Side-chain substitutions in an antibody Fv against a Legionella DUF1840 protein

The target is a small DUF1840 domain-containing protein from Legionella. Its site combines a hydrophobic patch on β-strands with neighboring loops and helices that carry many acidic side chains. All structures and effects on binding described here are computational predictions, not experimental measurements.

Target sequence: MLVKFVSDAYENIVMFEKVARELISMMGHSGEIPGALTEEQIPEALAMLQSALEKQRQAPSKQGFDDEEEEKPVSLSNRAFPLVNMLKSAAREKADVLWDFQ

Starting Fv: VH: EVQLVQSGAEVKKPGSSVKVSCKASGGTFSSLAISWVRQAPGQGLEWMGAILAIFGTTNYAQKFQGRVTITADESTSTAYMELSSLRSEDTAVYYCARKARGGGRLAYWGQGTLVTVSS VL: NFMLTQPHSVSESPGKTVTISCTRSSGSIGTHTLQWYQQRPGSAPTTVIYEDSKRPSGVPDRFSGSIDSSSNSASLTISGLKTEDEADYYCQSKGGELLLLIFGGGTKLTVL

Modelled complex:
Amino acid sequence: MLVKFVSDAYENIVMFEKVARELISMMGHSGEIPGALTEEQIPEALAMLQSALEKQRQAPSKQGFDDEEEEKPVSLSNRAFPLVNMLKSAAREKADVLWDFQ
Amino acid sequence: EVQLVQSGAEVKKPGSSVKVSCKASGGTFSSLAISWVRQAPGQGLEWMGAILAIFGTTNYAQKFQGRVTITADESTSTAYMELSSLRSEDTAVYYCARKARGGGRLAYWGQGTLVTVSS
Amino acid sequence: NFMLTQPHSVSESPGKTVTISCTRSSGSIGTHTLQWYQQRPGSAPTTVIYEDSKRPSGVPDRFSGSIDSSSNSASLTISGLKTEDEADYYCQSKGGELLLLIFGGGTKLTVL
């Protein structure tokens, strides 16, 4: 399923449910869908998300089969970039962020 | 350009309900919140509630909780506010208003709908 | 939630400067962005200040907004007053709940 993120401060973002749940958890949220961050919660959520993404960047590469045929997945940091930008804009503009299934 | 066009004035009896429509054109309908704000004669602006149509998320002022229902129809880009158990104190101009992207302001306002409650 | 308190009325002569206050009852005024609306008789409100001090396109620079943390208040200042500025003025902030908006009681500005 697809999850949509909406804020007054940014364009809508759509991503796969698995990716959305992982990023929502990294923000320190309960992981509920639908869910929200009020503007007061966003600075801490942004800091937590950025910290979690940095730790994941430093982790070893995907532990998979030692096989050159294995497709390299898009990094979680790359997939998270729009959401990080939404949270930055929302923090600056003091706006909420909401999400739900598309 | 964003425009909000509301339904026409209504005269109602105490105890009845009223449903006011707000048709949006231009811009994004579903992903920016639409608020309902009323103004009794000679009085200030009073926020009643809002809807974010894309998710159907609503919130209502405590004063109106249980009497107000706000809905939206994305296919017609129309929001509705229904107020039940009308009293003479509900006589007011009812506005719909939509947020602008980037900021917390209600940038776009409908023309207002006068609802008169009298016996 | 909190209340936003405005003076009921203010008056001043053309060409002068007027300031309209908006005081938050609890919690910091800086928690949420602060908006100002102008409403002329028989018309819907229009935004004159948003995000504390920003002007929408078309609003003259003689309208300005500010925040004072020490008095926990916002101010709308109108310099070079014109008779066309005679209107009701409302401050507005977000509340602490999703979608919740809080309006001040409104101030009637008379230009004599």
């Amino acid at each position: 399923m697809l999850v949509k993120f909406v804020s007054d401060a940014y364009e809508n973002i759509v991503m796969f449910e698995k990716v959305a749940r992982e990023l929502i958890s990294m923000m320190g949220h309960s992981g509920e869908i639908p869910g929200a961050l009020t503007e007061e919660q966003i600075p801490e959520a942004l800091a937590m998300l950025q910290s979690a993404l940095e730790k994941q960047r430093q982790a070893p590469s995907k532990q998979g089969f030692d096989d050159e045929e294995e497709e390299k997945p898009v990094s979680l940091s790359n997939r998270a970039f729009p959401l990080v930008n939404m949270l930055k804009s929302a923090a600056r503009e003091k706006a909420d962020v909401l999400w739900d299934f598309q | 350009e964003v425009q909000l066009v509301q339904s026409g004035a209504e005269v109602k009896k105490p105890g009845s309900s009223v449903k006011v429509s707000c048709k949006a054109s231009g811009g994004t309908f579903s992903s920016l919140a639409i608020s309902w704000v009323r103004q009794a004669p000679g009085q200030g602006l009073e926020w009643m509630g809002a809807i974010l149509a894309i998710f159907g998320t609503t919130n209502y002022a405590q004063k109106f909780q249980g009497r107000v229902t706000i809905t939206a129809d994305e296919s017609t880009s129309t929001a509705y506010m229904e107020l039940s158990s009308l009293r003479s104190e509900d006589t007011a101009v009812y506005y719909c208003a939509r947020k602008a992207r980037g900021g917390g302001r209600l940038a776009y306002w409908g023309q207002g709908t006068l609802v008169t409650v009298s016996s | 939630n909190f209340m936003l308190t405005q003076p009921h009325s203010v008056s001043e002569s053309p060409g002068k400067t007027v300031t309209i206050s908006c005081t938050r009852s609890s919690g910091s005024i800086g928690t949420h962005t602060l908006q100002w609306y102008q409403q002329r008789p028989g018309s819907a409100p229009t935004t004159v200040i948003y995000e504390d001090s920003k002007r929408p396109s078309g609003v003259p620079d003689r309208f300005s907004g500010s925040i004072d943390s020490s008095s926990n208040s916002a101010s709308l200042t109108i310099s070079g007053l014109k008779t066309e500025d005679e209107a009701d003025y409302y401050c507005q902030s977000k509340g602490g709940e999703l979608l919740l908006l809080i309006f001040g009681g409104g101030t009637k500005l008379t230009v004599l």

Residues are numbered sequentially along each chain, not by an antibody convention. In the starting model, VH CDR-H2 lies on the strands around target Val6 and Leu98, while CDR-H3 reaches target Asp8, Tyr10 and Glu93. The VL loops meet the region around target Glu39, Lys94 and Asp96. Each round makes a substitution in the parent, the best design so far, and its outcome is computed relative to that parent.

Round 1. VL T33R replaces a CDR-L1 threonine that rests against target Lys94. The modelled interface improves. The arginine lies along target Glu93, forms a salt bridge with it and hydrogen-bonds to the backbone of target Arg92, although VL Thr31 loses contact with target Glu40. A long cationic side chain probably suits this spot, where target Glu93 sits near the like charge of VL Glu51. T33R is carried forward.

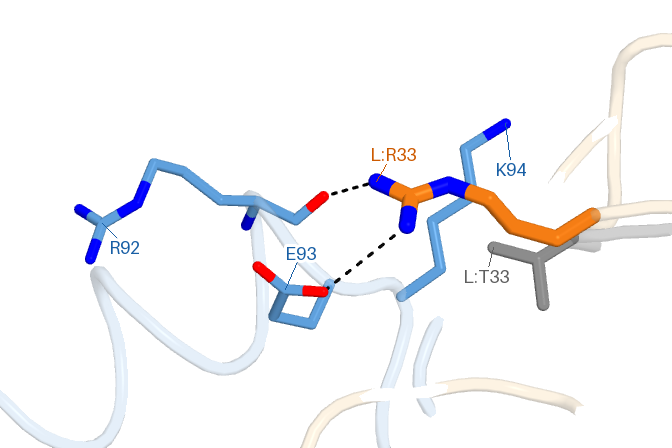
VL T33R, with the old side chain in gray, the new one in orange and target Arg92, Glu93 and Lys94 in blue. Throughout, dashed lines are the polar contacts of just the one model drawn; the text follows the consensus of the predictions, so the two can differ.

Round 2. VL G95R adds a long side chain to a CDR-L3 position that only grazes target Glu40. The predicted effect is neutral, and the parent stays. The arginine finds no lasting partner, suggesting that positive charge near an acidic surface is not enough by itself.

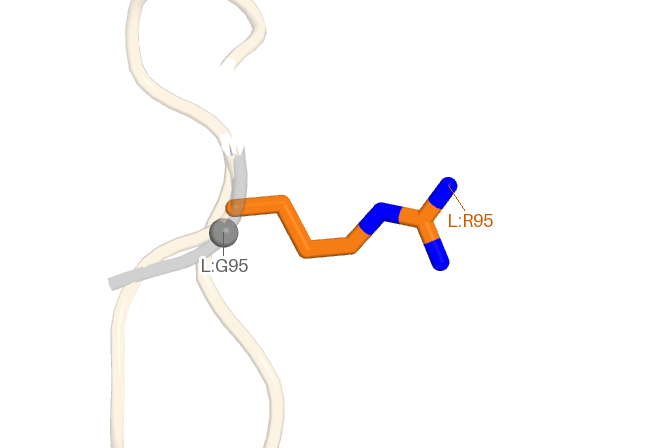
VL G95R, with no target residue close enough to be drawn.

Round 3. VL K94Y changes a CDR-L3 lysine that lies against target Glu39 and forms salt bridges with both Glu39 and Asp96. The calculation strongly disfavors it. No reliable pose emerges, so the tyrosine's contacts are unknown, but removing the charge between these carboxylates is a likely cause.

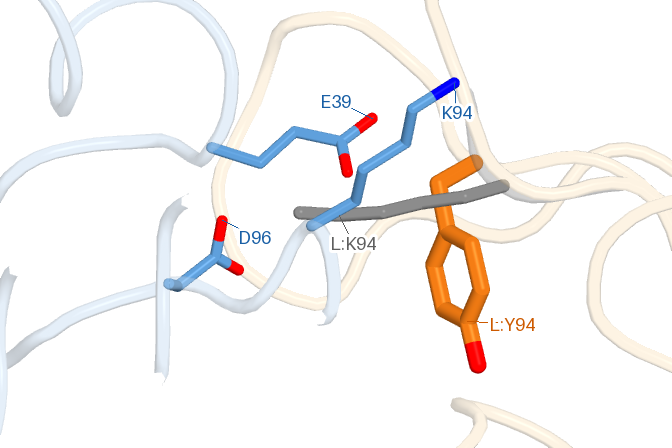
VL K94Y beside target Glu39, Lys94 and Asp96.

Round 4. VH S31K lengthens a CDR-H1 serine in marginal contact with target Asp8 and Asn12. The predicted effect is positive. The lysine hydrogen-bonds to target Asn12 and to the backbone of Ser7 and Tyr10 in the same loop. These bonds appear to outweigh the loss of VH Ile54 packing against target Lys4 and of the VH Arg101 bond to target Tyr10. S31K joins the parent.

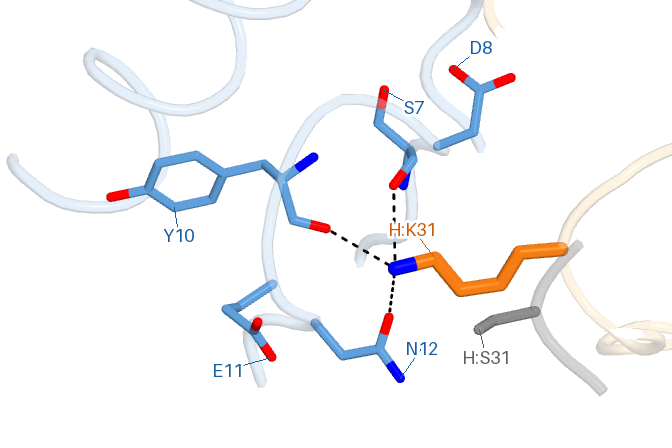
VH S31K beside target Ser7, Asp8, Tyr10, Glu11 and Asn12.

Round 5. VL K94W puts tryptophan in place of the lysine that bridges target Glu39 and Asp96. The modelled interface deteriorates sharply. The indole only brushes Glu39, and VH Lys99 loses its salt bridge to target Asp8. VL Arg33 gains one to target Glu40, but neither this nor aromatic bulk seems able to replace the lysine's ion pairs.

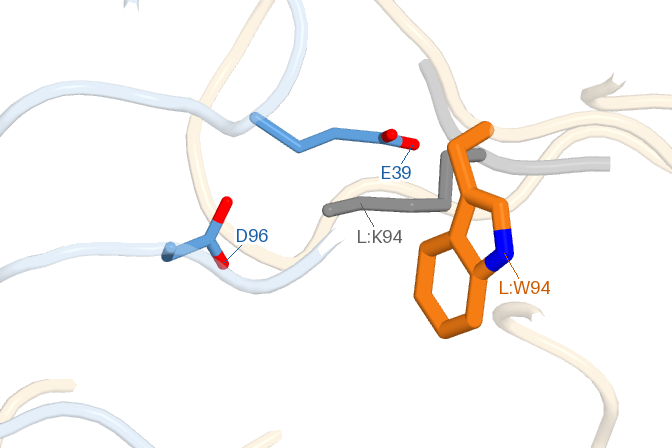
VL K94W with target Glu39 and Asp96.

Round 6. VH G102K alters a CDR-H3 glycine whose backbone hydrogen-bonds to target Asp8. The predicted effect is strongly negative. That bond disappears and the lysine scarcely reaches target Glu93. Elsewhere, VH Thr57 leaves target Leu98, and VL Lys94 loses its salt bridge to target Glu39. Glycine's small size or backbone freedom is probably needed to seat the loop.

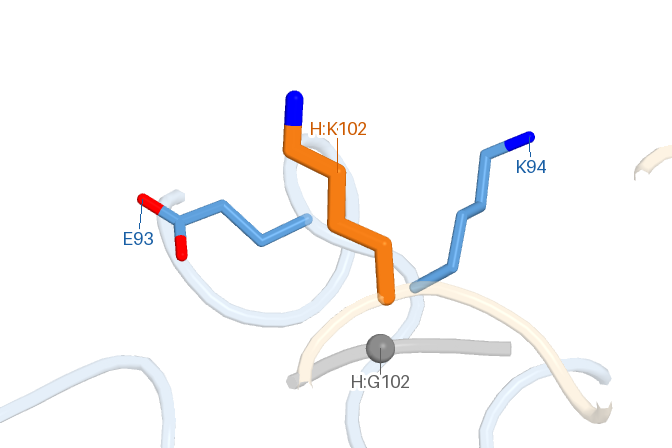
VH G102K near target Glu93 and Lys94.

Round 7. VH A100N replaces a CDR-H3 alanine at the fringe of target Asp8. The modelled interface is essentially unchanged, so alanine remains. Asparagine makes the same glancing contact, and its amide apparently finds nothing on the target to bond with.

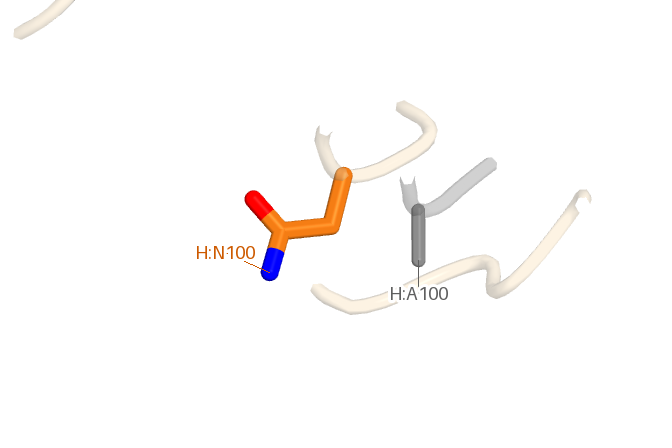
VH A100N, with no target residue near enough to show.

Round 8. VL E97D shortens a CDR-L3 glutamate that lightly touches target Thr38. The calculation disfavors the change. Aspartate makes no persistent contact, and distant contacts rearrange. VH Lys31 packs against target Asp8, and VH Arg101 pairs with target Asp8 and Glu93. Meanwhile VH Lys99 loses its salt bridge to Asp8, and VH Thr57 and VL Lys94 lose packing. Even a conservative substitution at the rim may shift how the Fv sits.

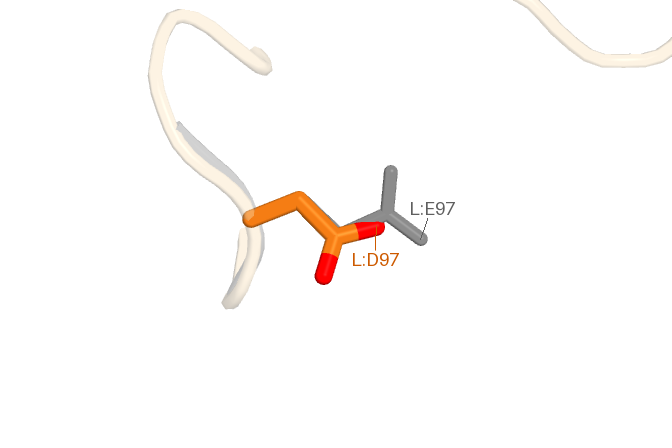
VL E97D, with the old binder laid onto the new pose and no target residue close enough to be drawn.

Round 9. VH T57F enlarges a CDR-H2 threonine that sits against target Leu98. The modelled interface deteriorates. Phenylalanine keeps that contact and also reaches target Pro34, so the contacts alone do not explain the result. The ring may be awkward to accommodate.

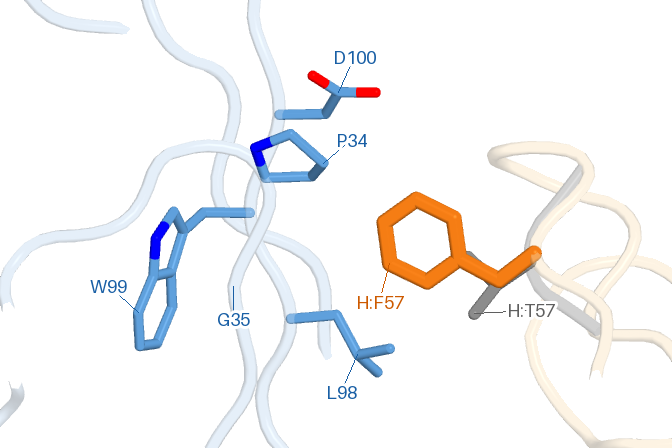
VH T57F with target Pro34, Gly35, Leu98, Trp99 and Asp100.

Round 10. VH F55I changes the CDR-H2 phenylalanine that covers target Lys4, Val6, Leu98, Trp99 and Asp100. This substitution is heavily disfavored by the calculation, which cannot place the variant with confidence. A broad, flat ring presumably spans the strands in a way that a smaller, branched side chain cannot.

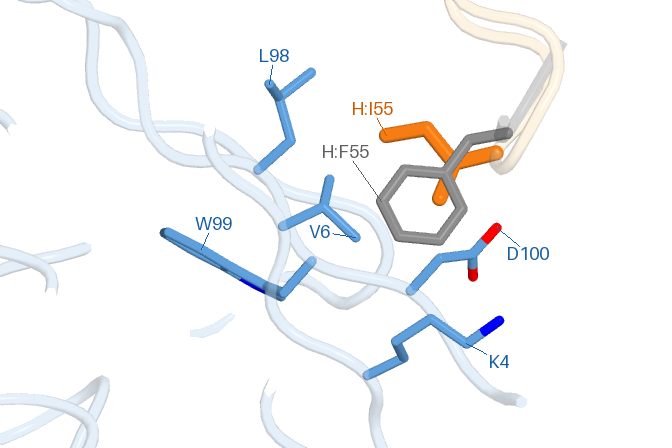
VH F55I with target Lys4, Val6, Leu98, Trp99 and Asp100.

Round 11. VH R101S trims a CDR-H3 arginine that, in this parent, hydrogen-bonds to the backbone of target Asp8. The predicted effect is negative. Serine holds no stable contact, most likely because it is too short to reach the target loop.

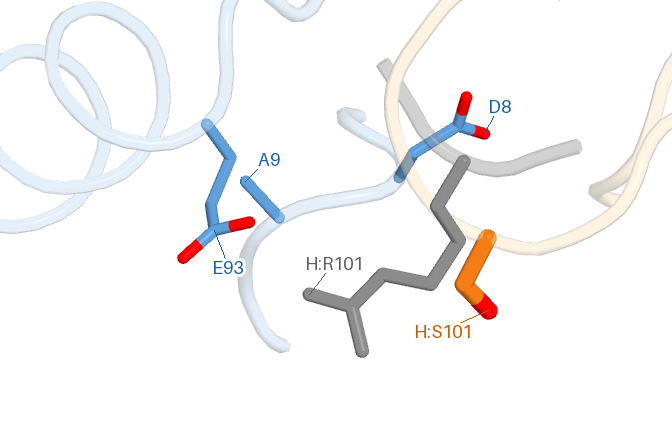
VH R101S near target Asp8, Ala9 and Glu93.

Round 12. VH L32F replaces a CDR-H1 leucine packed against target Asp8. The calculation favors it. Phenylalanine keeps the same partner, while VH Arg101 now packs against target Ala9 and hydrogen-bonds to its backbone. The benefit may therefore be indirect, with the ring helping to position CDR-H3. L32F is carried forward.

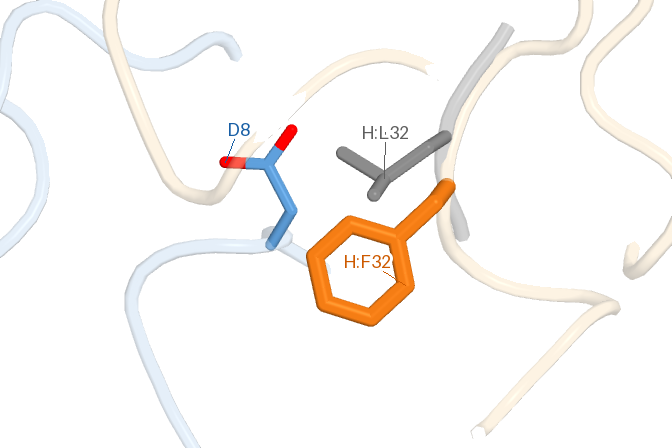
VH L32F beside target Asp8.

Round 13. VL L98I swaps isomers at a CDR-L3 position nestled against target Ala36, Thr38, Asp96 and Leu98. The calculation shows no clear preference, and leucine is kept. Isoleucine touches the same residues, so this patch seems tolerant of either branching pattern.

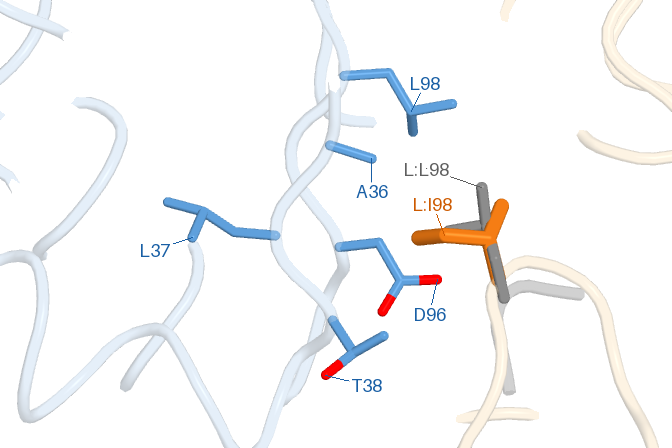
VL L98I with target Ala36, Leu37, Thr38, Asp96 and Leu98.

Round 14. VL K94T substitutes a small polar residue for the lysine paired with target Glu39 and Asp96. A large deterioration of the modelled interface follows. Threonine hydrogen-bonds to Glu39, and the VL Gly96 backbone to target Glu40, but the lysine's salt bridges are gone and VH loses contacts with target Asp8, Ala9 and Asn12. With tyrosine, tryptophan and threonine all disfavored, missing charge is the simplest shared explanation.

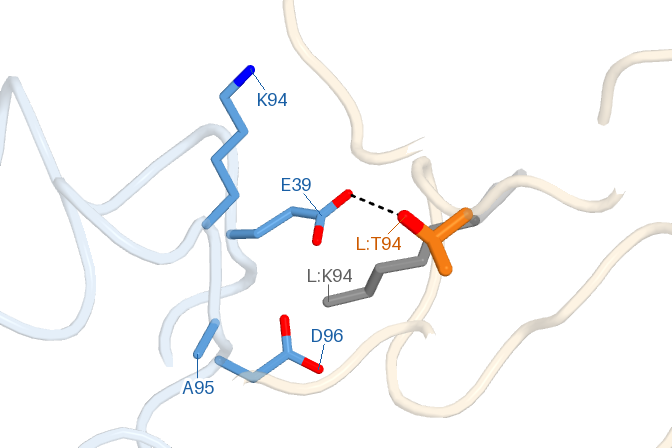
VL K94T with target Glu39, Lys94, Ala95 and Asp96.

Round 15. VH T57W places tryptophan where threonine meets target Leu98. The predicted effect is negative. The indole contacts target Pro34, Leu98 and Asp100 and hydrogen-bonds to Asp100. However, VL Thr31 and His32 lose their bonds to target Lys94 and Glu39, respectively, and VL Lys54 approaches the like charge of target Lys94. As with phenylalanine, a large ring seems to add local contact at a cost to the overall fit.

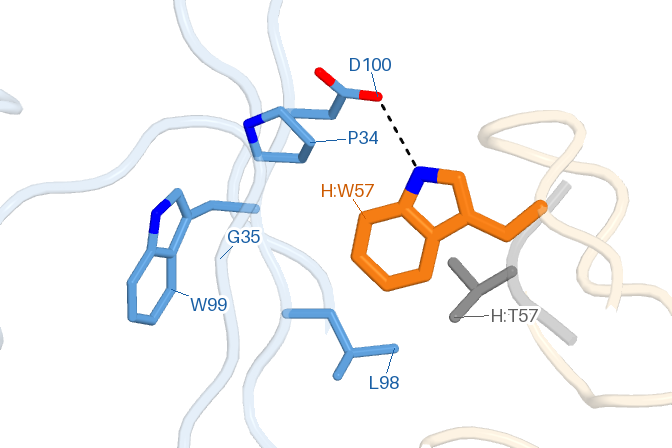
VH T57W with target Pro34, Gly35, Leu98, Trp99 and Asp100.

Round 16. VH K31S restores serine in place of the lysine bonded to target Ser7, Tyr10 and Asn12. The modelled interface deteriorates greatly. Serine only skims target Val6, Asp8 and Asn12, and VH Arg101 moves from target Ala9 back to Tyr10. The lost hydrogen bonding is the likely cause, in agreement with round 4, though the effect is larger in this parent.

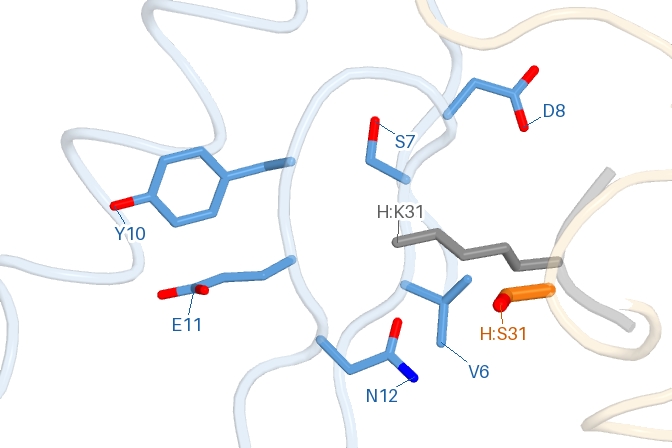
VH K31S beside target Val6, Ser7, Asp8, Tyr10 and Asn12.

Round 17. VH K31N exchanges the same lysine, with its bonds to target Asn12 and the nearby backbone, for a neutral amide. The predicted effect is negligible, and the parent stands. Asparagine keeps only the hydrogen bond to Asn12. Set beside serine, this suggests that reaching Asn12 matters more here than positive charge.

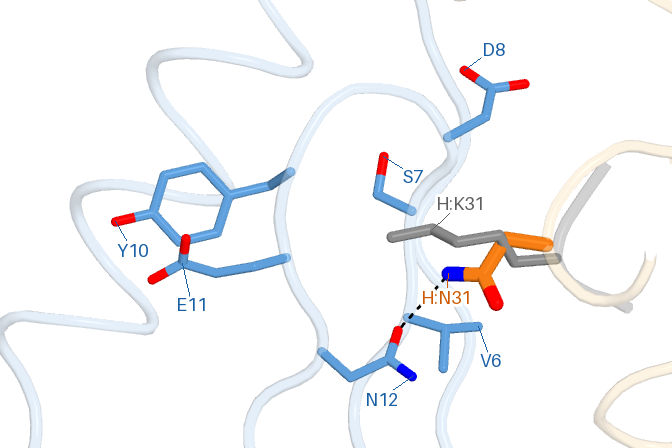
VH K31N beside target Val6, Ser7, Asp8, Tyr10 and Asn12.

The best design overall carries VL T33R, VH S31K and VH L32F. Its interface is modelled with confidence, and the calculation strongly favors it over the starting Fv.

Final Fv: VH: EVQLVQSGAEVKKPGSSVKVSCKASGGTFSKFAISWVRQAPGQGLEWMGAILAIFGTTNYAQKFQGRVTITADESTSTAYMELSSLRSEDTAVYYCARKARGGGRLAYWGQGTLVTVSS VL: NFMLTQPHSVSESPGKTVTISCTRSSGSIGTHRLQWYQQRPGSAPTTVIYEDSKRPSGVPDRFSGSIDSSSNSASLTISGLKTEDEADYYCQSKGGELLLLIFGGGTKLTVL

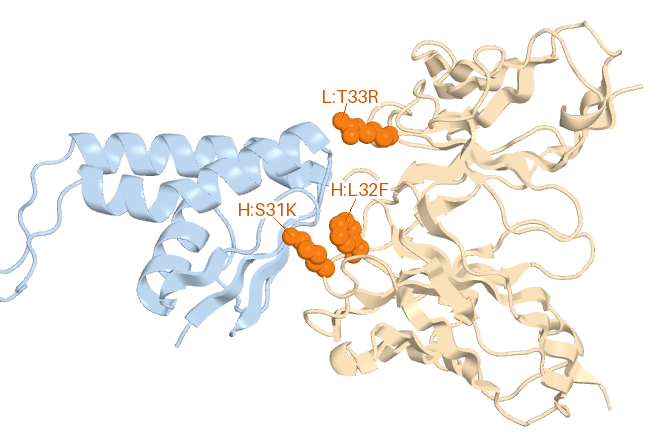
The whole final complex, with the target in pale blue, the Fv in pale orange and side chains that differ from the start as orange spheres.

Against this target, the predictions favor hydrophobic cover for the strands and well-placed polar groups around them. The strands call for an aromatic ring at VH 55 and an aliphatic side chain, leucine or isoleucine, at VL 98. The acidic surroundings are best met by lysine at VL 94, between target Glu39 and Asp96, and arginine at VL 33, beside target Glu93. Along the target loop from Ser7 to Asn12, the calculation prefers lysine or asparagine at VH 31, phenylalanine at VH 32, arginine at VH 101 and glycine at VH 102.

The predictions argue against removing the charge at VL 94 or the ring at VH 55, placing serine at VH 31 or VH 101, adding bulk at VH 57 or VH 102, and shortening VL Glu97. Added charge or polarity without a partner, as at VL 95 and VH 100, brings no predicted gain.